Engineer: The target is a tetratricopeptide repeat protein from Helicobacter pylori, possibly a single domain of it. Its site is mostly helical, with nonpolar and aromatic residues among charged ones.

Target sequence: MAEPNPEELSNLGMLSYDKQDFSKAKEYFEKACDLNDGGGCSNLGVLYQNGQGVEKDLIEAAYLYSKACDLKDGWGCKNLGALHYNGEGVGKDLIKAAYLYSKACDLKEGDGCGALGGLYYNGDGVKQDFKKAVALFKKACKLGYKKACEMLKELR

Starting minibinder, 63 residues: MSEVEKELKKAVKKLKREARKSGGRDISFVFIILRPIQEIIEKSAGTEKEYEKYARLVKRLKK

Predicted structure:
Amino acid sequence: MAEPNPEELSNLGMLSYDKQDFSKAKEYFEKACDLNDGGGCSNLGVLYQNGQGVEKDLIEAAYLYSKACDLKDGWGCKNLGALHYNGEGVGKDLIKAAYLYSKACDLKEGDGCGALGGLYYNGDGVKQDFKKAVALFKKACKLGYKKACEMLKELR
Amino acid sequence: MSEVEKELKKAVKKLKREARKSGGRDISFVFIILRPIQEIIEKSAGTEKEYEKYARLVKRLKK
Repeated sequence: MAEPNPEELSNLGMLSYDKQDFSKAKEYFEKACDLNDGGGCSNLGVLYQNGQGVEKDLIEAAYLYSKACDLKDGWGCKNLGALHYNGEGVGKDLIKAAYLYSKACDLKEGDGCGALGGLYYNGDGVKQDFKKAVALFKKACKLGYKKACEMLKELR
Repeated sequence: MSEVEKELKKAVKKLKREARKSGGRDISFVFIILRPIQEIIEKSAGTEKEYEKYARLVKRLKK
């Protein structure tokens, strides 16, 4: 049988993850990430972030999310943004968090749009701007991120 | 005010716990929105009206 391509490897990793077979999930995500599949790198990063099938390692998670983001995986950009927002495995950097959430939003990651909207709503790392926040919550809602839809209802 | 504040604290903790369980999808948005609310609660710096407003927001975000 021919070796699975990167997308198939990521799918096999997700199936293993859903069964909570994290050792097998890690094996598949490593192979996918080694073949430059951004989703594989992001999912491997999640295993390290949560200590699933490996010892928890936020520095490794950040590295993997960074590789995923460079490979245009919006989920990787958003997760790296979260690590910078919280100062986990990397130095706390709200400006870099905003940049990474913006990249995720441009890649159609709805919760990335919502997160960036939250930064403008609070004034975290950016000048507070409620008009930008609402626009980003609307974009997030349109992209299917329901919590942004609920936020818009409360802001009325 | 003590009762509303206690209920808000519980609601915030529950929402954060649920956001962590969702595979990380909600962690960024939820934690960012809750940050200033948590600061006000920790300092006991909110009015009852403000705590009621935050409680409605937190309840809505649990959906």

Analyst: All structures and outcomes here are computed, not measured. Initially, binder Phe29 and Ile32 in helix 2 cover the nonpolar surface, while Asp26, Arg35, Arg56 and Arg60 form salt bridges. Each variant mutates the incumbent, the best binder so far.

Engineer: Would R35K, R60Y and L61P strengthen the grip on the target?

Analyst: No, the predicted grip is far weaker, with no reliable pose. Binder Arg35 pairs with target Asp124, and Arg60 with target Glu150 and Glu154. Tyrosine gives up the latter attraction, and proline may distort helix 3.

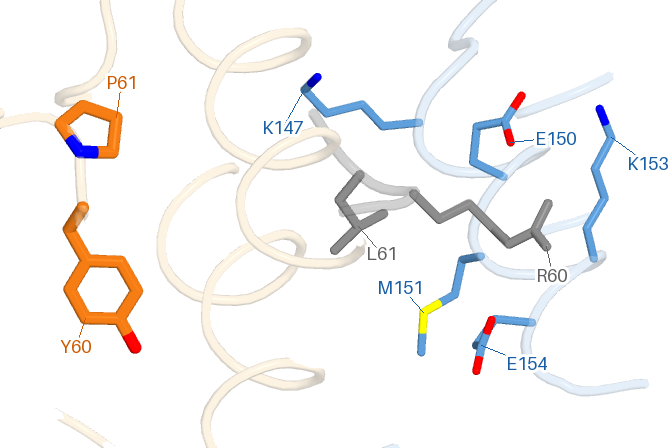
R60Y and L61P are overlaid on the incumbent's pose, old side chains gray and new orange, with target Lys147, Glu150 and Glu154 in blue. Only one of the repeated predictions is pictured each time, with dashes for its possible hydrogen bonds; the discussion ignores those that don't recur across predictions.

Engineer: Do F31W, I32L and K62A make it bind better?

Analyst: No, it is predicted to bind far worse, and its placement is uncertain. Binder Ile32 nestles against target Tyr85, Tyr101, Ala115, Gly118 and Leu119. Leucine branches differently and may fit poorly, though the bulky tryptophan could also interfere.

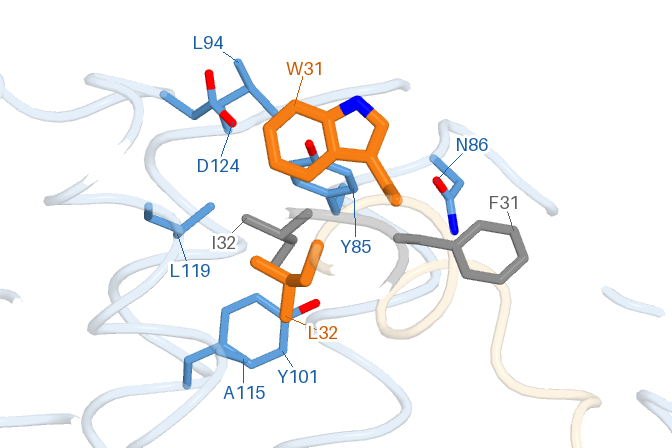
I32L and F31W are overlaid on the incumbent's pose near target Tyr85, Tyr101 and Leu119.

Engineer: Would D26L, F29Q and I33Y count as affinity-maturing?

Analyst: No, they sharply erode predicted affinity, leaving no dependable pose. Binder Phe29 lies against target Gly114, Phe137, Tyr145, Lys147 and Met151, a largely nonpolar patch that probably suits glutamine poorly. D26L also removes a salt bridge to target Lys147.

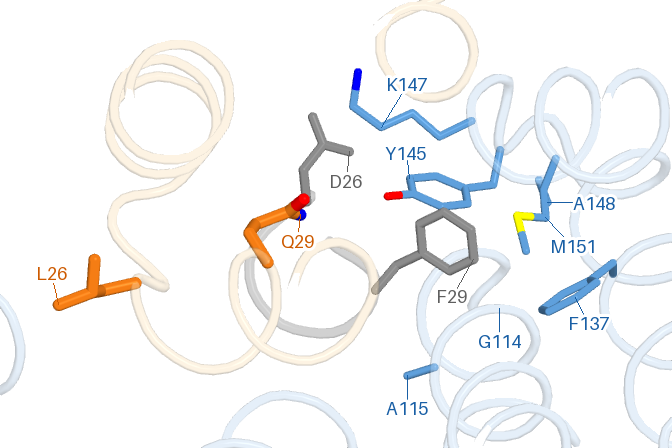
F29Q and D26L are overlaid on the incumbent's pose near target Phe137, Tyr145 and Lys147.

Engineer: Rank G23L, I32V and R56G against the incumbent: which binds more strongly?

Analyst: The incumbent, by prediction. The smaller binder Val32 no longer reaches target Tyr101 or Ala115, and Gly56 loses the salt bridge to target Glu154. Binder Leu23 gains contact with target Tyr17 and Asn43, apparently too little to compensate.

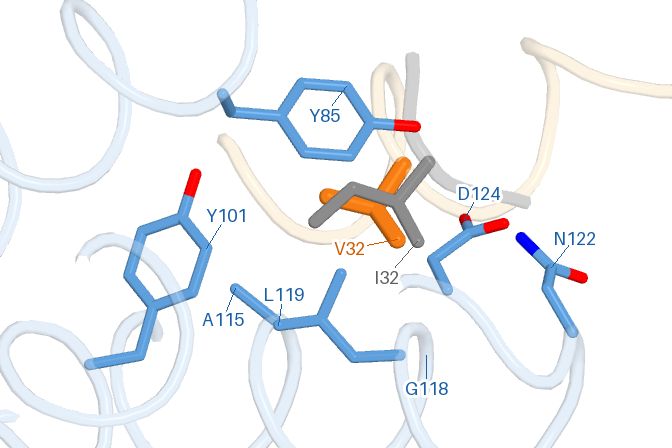
I32V is shown among target Tyr85, Tyr101, Ala115 and Leu119.

Engineer: Does the L57F, R60Q and L61Y variant gain or lose affinity?

Analyst: It loses much of its predicted affinity and cannot be placed reliably. Binder Leu57 rests on target Met151 and Glu154, and Leu61 on target Lys147. Aromatic rings may crowd them, though the lost arginine charge could also matter.

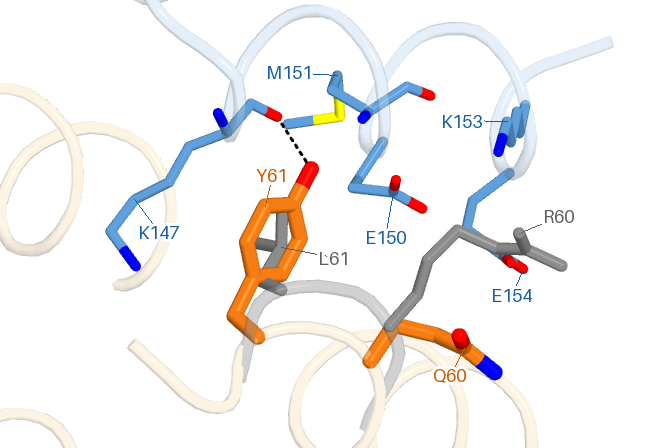
R60Q and L61Y are shown beside target Lys147, Glu150 and Glu154.

Engineer: With I27S, I41L and R60Q, would you call the binder stronger or weaker?

Analyst: Stronger, as modelled, so this becomes the incumbent. Binder Ser27 hydrogen-bonds to target Tyr145, where isoleucine makes no lasting contact, while binder Asp26 leaves that tyrosine and bonds through its backbone to target Lys78. Binder Gln60 trades salt bridges for a hydrogen bond to target Glu150, and Leu41 stays off the interface. No mutation can take sole credit.

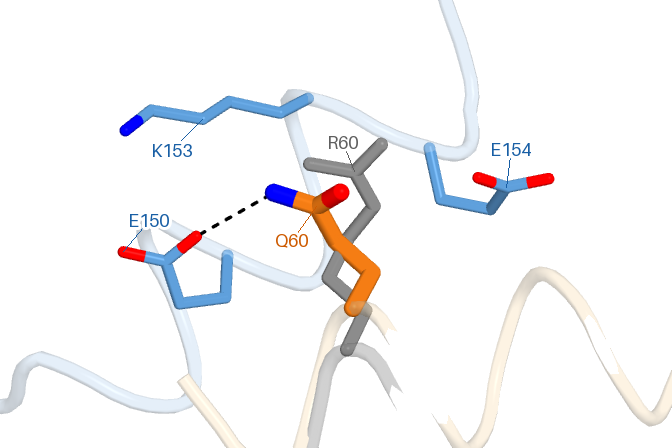
R60Q is shown beside target Glu150, Lys153 and Glu154.

Engineer: Would S27I, R56K and K62L tighten the grip?

Analyst: No, the computed grip weakens greatly, with no trustworthy pose. Isoleucine lacks the hydroxyl that binder Ser27 offers target Tyr145, and Lys56 may pair less well than arginine with target Glu154. Binder Lys62 only grazes the target.

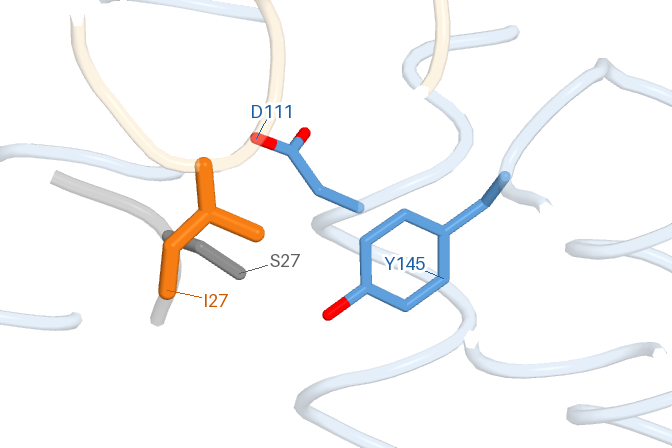
S27I is shown near target Asp111 and Tyr145.

Engineer: Do V30A, R35K and K62L improve binding?

Analyst: No, predicted binding is far worse and the pose unresolved. Binder Arg35 engages both Tyr85 and Asp124 on the target, which lysine may not manage without arginine's broad, flat head. V30A also trims a side chain resting on target Lys147.

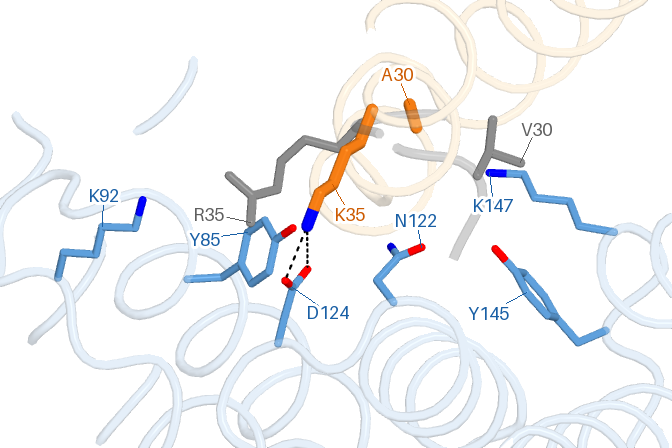
R35K and V30A are shown with target Tyr85, Asp124 and Lys147.

Engineer: Would L15Q, R35W and R56Y mature affinity?

Analyst: No, modelled affinity erodes severely, and no clear pose emerges. Neutral rings cannot replace the arginines' salt bridges to target Asp124 and Glu154, a plausible cause. Binder Leu15 hardly meets the target.

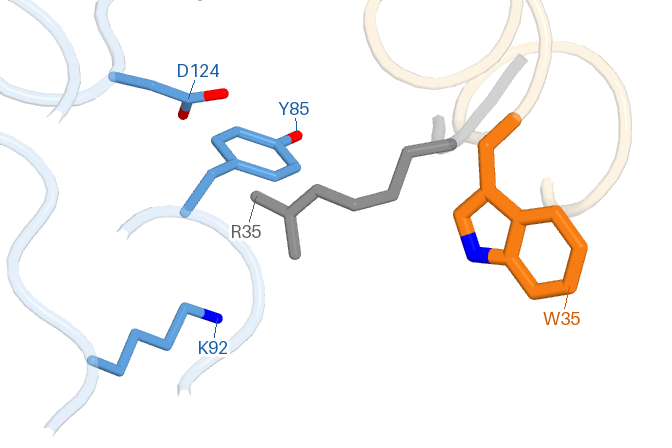
R35W is shown with target Tyr85, Lys92 and Asp124.

Engineer: Which binds more strongly, the incumbent or a variant with D26I, I32L and Q60V?

Analyst: The incumbent, by a wide predicted margin; the variant's placement is unreliable. Valine cannot reproduce binder Gln60's hydrogen bond to target Glu150, leucine reshapes the central packing, and D26I makes a charged loop position greasy. Any could contribute.

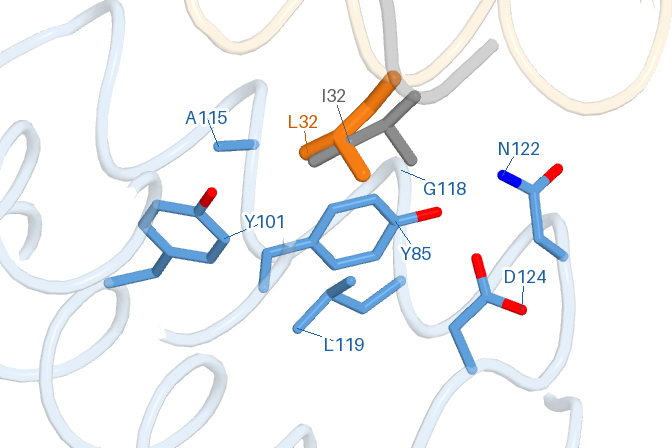
I32L is shown among target Tyr85, Tyr101, Ala115 and Leu119.

Engineer: Is affinity gained or lost with R25F, S28P and F29M?

Analyst: Lost, heavily, in the prediction, with no settled pose. Binder Ser28 hydrogen-bonds through its backbone to target Asp111, and proline has no amide hydrogen to donate. Methionine also gives up binder Phe29's ring, and R25F replaces the arginine lying on target Trp75.

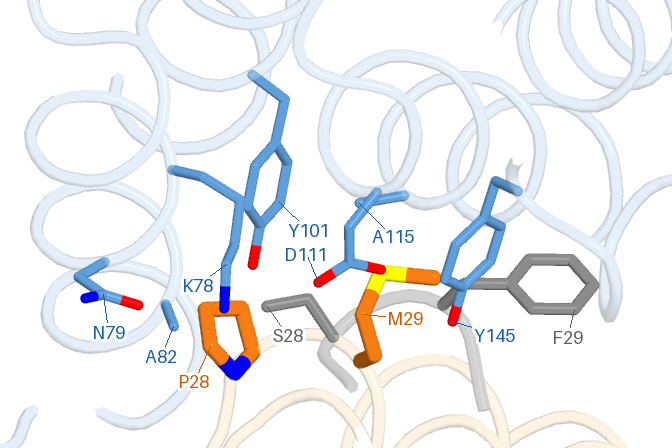
F29M and S28P are overlaid on the incumbent's pose near target Tyr101, Asp111 and Tyr145.

Engineer: Would G23R, R25V and L61E give a stronger or weaker binder?

Analyst: Much weaker, as computed, and without a credible pose. Binder Leu61 contacts target Glu150 and Met151, so glutamate there may be repelled. Valine may also be too short to reach target Trp75 as binder Arg25 does.

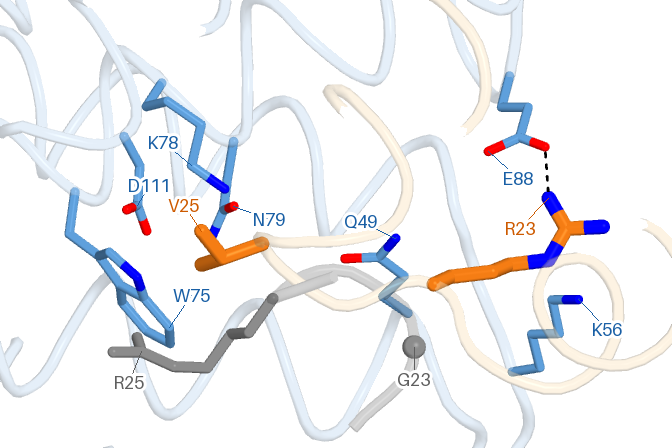
G23R and R25V are shown near target Trp75 and Lys78.

Engineer: Would E5Q, A55V and K62L strengthen the hold?

Analyst: Yes, predicted binding strengthens, and all three join the incumbent. Their own contacts do not explain it: binder positions 5 and 55 remain off the interface, and Leu62 only brushes target Lys147, as lysine does. Binder Glu18 gains a salt bridge to target Lys147, possibly an indirect effect.

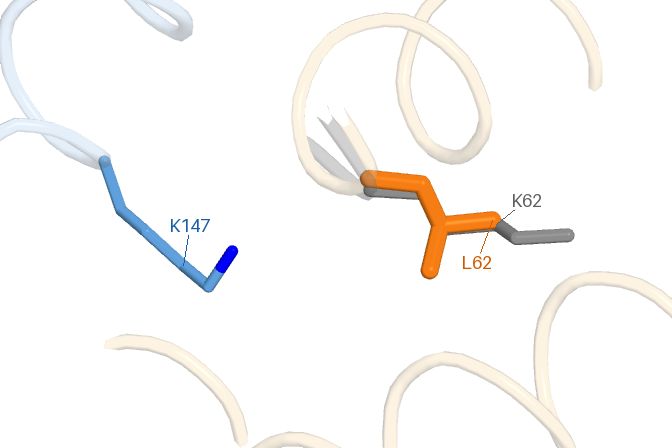
K62L is shown beside target Lys147.

Engineer: Does it bind better with R25N, D26N and I32L?

Analyst: No, binding is expected to be far worse, and the pose is uncertain. The asparagines alter the loop facing target Trp75 and Lys78. Leucine again replaces binder Ile32 in a poor variant, which suggests a shape preference without isolating it.

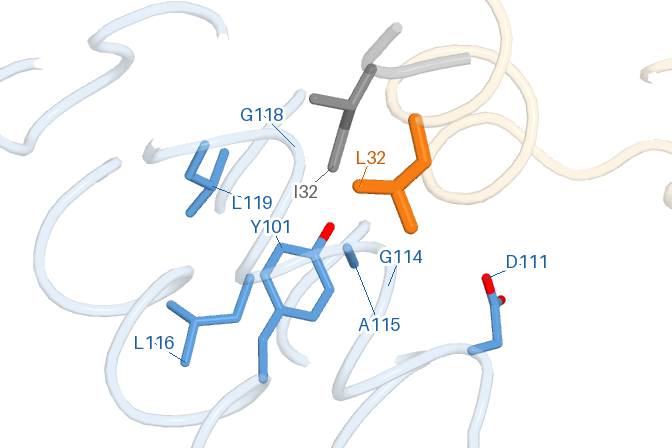
I32L is overlaid on the incumbent's pose near target Tyr101, Ala115 and Leu119.

Engineer: Are S27T, S28L and K53P affinity-maturing?

Analyst: No, predicted affinity falls steeply. Binder Leu28 touches more of the target, including Ala82 and Ala115, but hydrogen bonds disappear: from binder position 27 to target Tyr145, 28 to Lys78, and both 28 and 29 to Asp111. Extra packing seems a poor substitute, though proline may also disrupt helix 3.

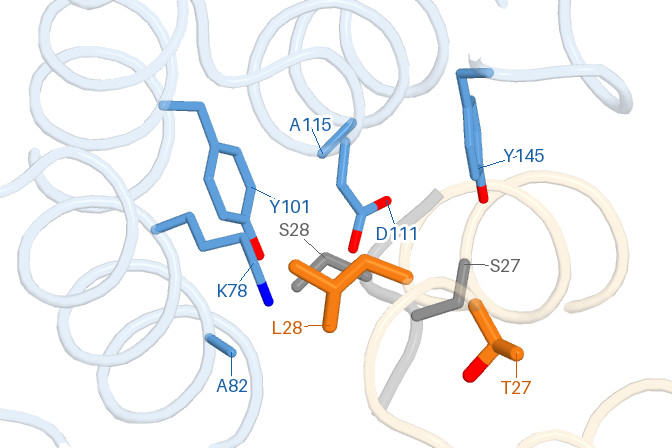
S28L and S27T are shown with target Lys78, Asp111 and Tyr145.

Engineer: How does a variant with E18Q, S28D and R56A rank against the incumbent?

Analyst: The incumbent is predicted to bind far more strongly; the variant has no convincing placement. E18Q and R56A remove the charges that pair with target Lys147 and Glu154, while binder Asp28 may repel target Asp111.

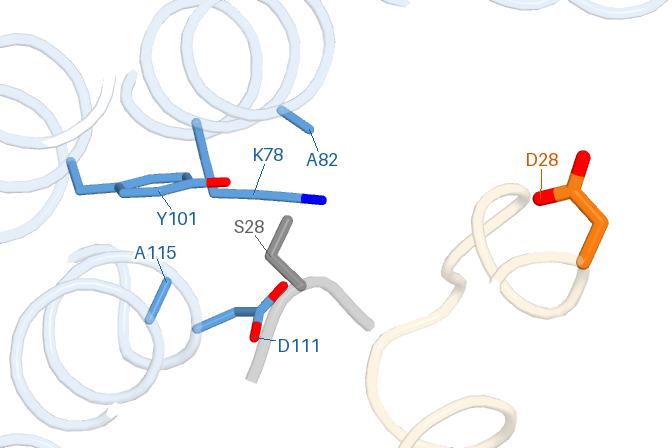
S28D is overlaid on the incumbent's pose near target Lys78, Tyr101 and Asp111.

Engineer: Does the binder gain or lose affinity with G24D, R25Q and F29I?

Analyst: It suffers a large predicted loss, with no reliable pose. Isoleucine probably cannot cover target Phe137, Tyr145 and Met151 as binder Phe29 does. The other mutations may disturb the loop beside target Trp75.

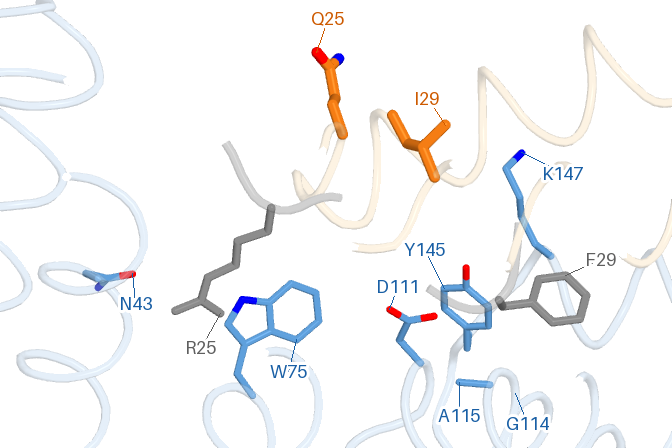
F29I and R25Q are overlaid on the incumbent's pose near target Trp75, Tyr145 and Lys147.

Engineer: With R35K, P36S and L62Y, is the result stronger or weaker?

Analyst: Far weaker, by prediction. Binder Lys35 loses arginine's contacts with target Tyr85 and Asp124 and sits near the like-charged target Lys92. Binder Ser36 hydrogen-bonds to target Asn122 in place of proline's packing, while Tyr62 makes no lasting contact. The salt bridge from binder Glu18 also disappears.

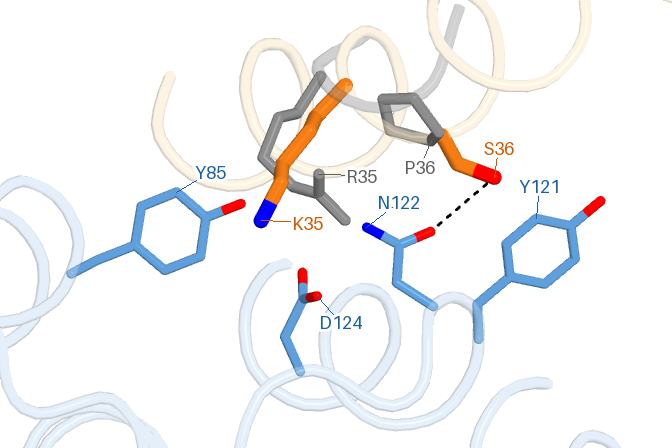
R35K and P36S are shown with target Tyr85, Asn122 and Asp124.

Engineer: Which design is best overall?

Analyst: The one carrying E5Q, I27S, I41L, A55V, R60Q and K62L. It is predicted to bind far better than the start, with a confidently modelled interface.

Final sequence: MSEVQKELKKAVKKLKREARKSGGRDSSFVFIILRPIQEILEKSAGTEKEYEKYVRLVKQLLK

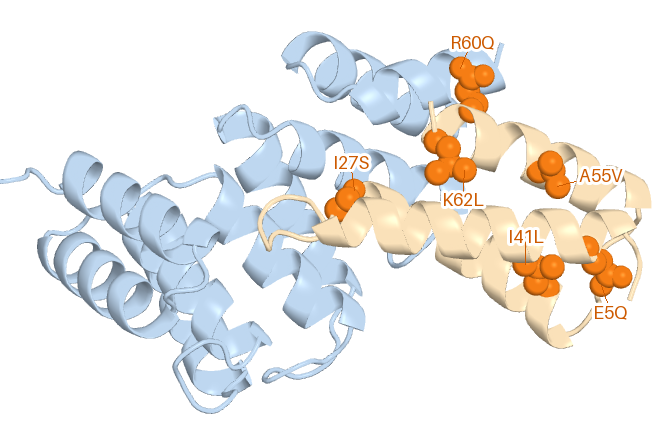
The final complex shows the target in pale blue and the binder in pale orange, with side chains changed from the start as orange spheres.

Engineer: What does this target want from a binder?

Analyst: Mutations come in groups, so individual preferences are inferences. The predictions favor a nonpolar core, with binder Phe29's ring against target Phe137, Tyr145 and Met151, and binder Ile32 against target Tyr85, Tyr101 and Leu119. Beside it, they favor small, polar Ser27 and Ser28, bonding to target Tyr145, Lys78 and Asp111.

Around the edge, they favor binder Arg25 on target Trp75, Arg35 with target Tyr85 and Asp124, Arg56 with target Glu154, and Glu18 with target Lys147. In helix 3, glutamine is accommodated at position 60, while Leu57 and Leu61 cover target Met151.

They disfavor reshaping binder Phe29 or Ile32, replacing Arg35 even with lysine, putting bulk or negative charge at position 28, and introducing prolines into the contacting helices.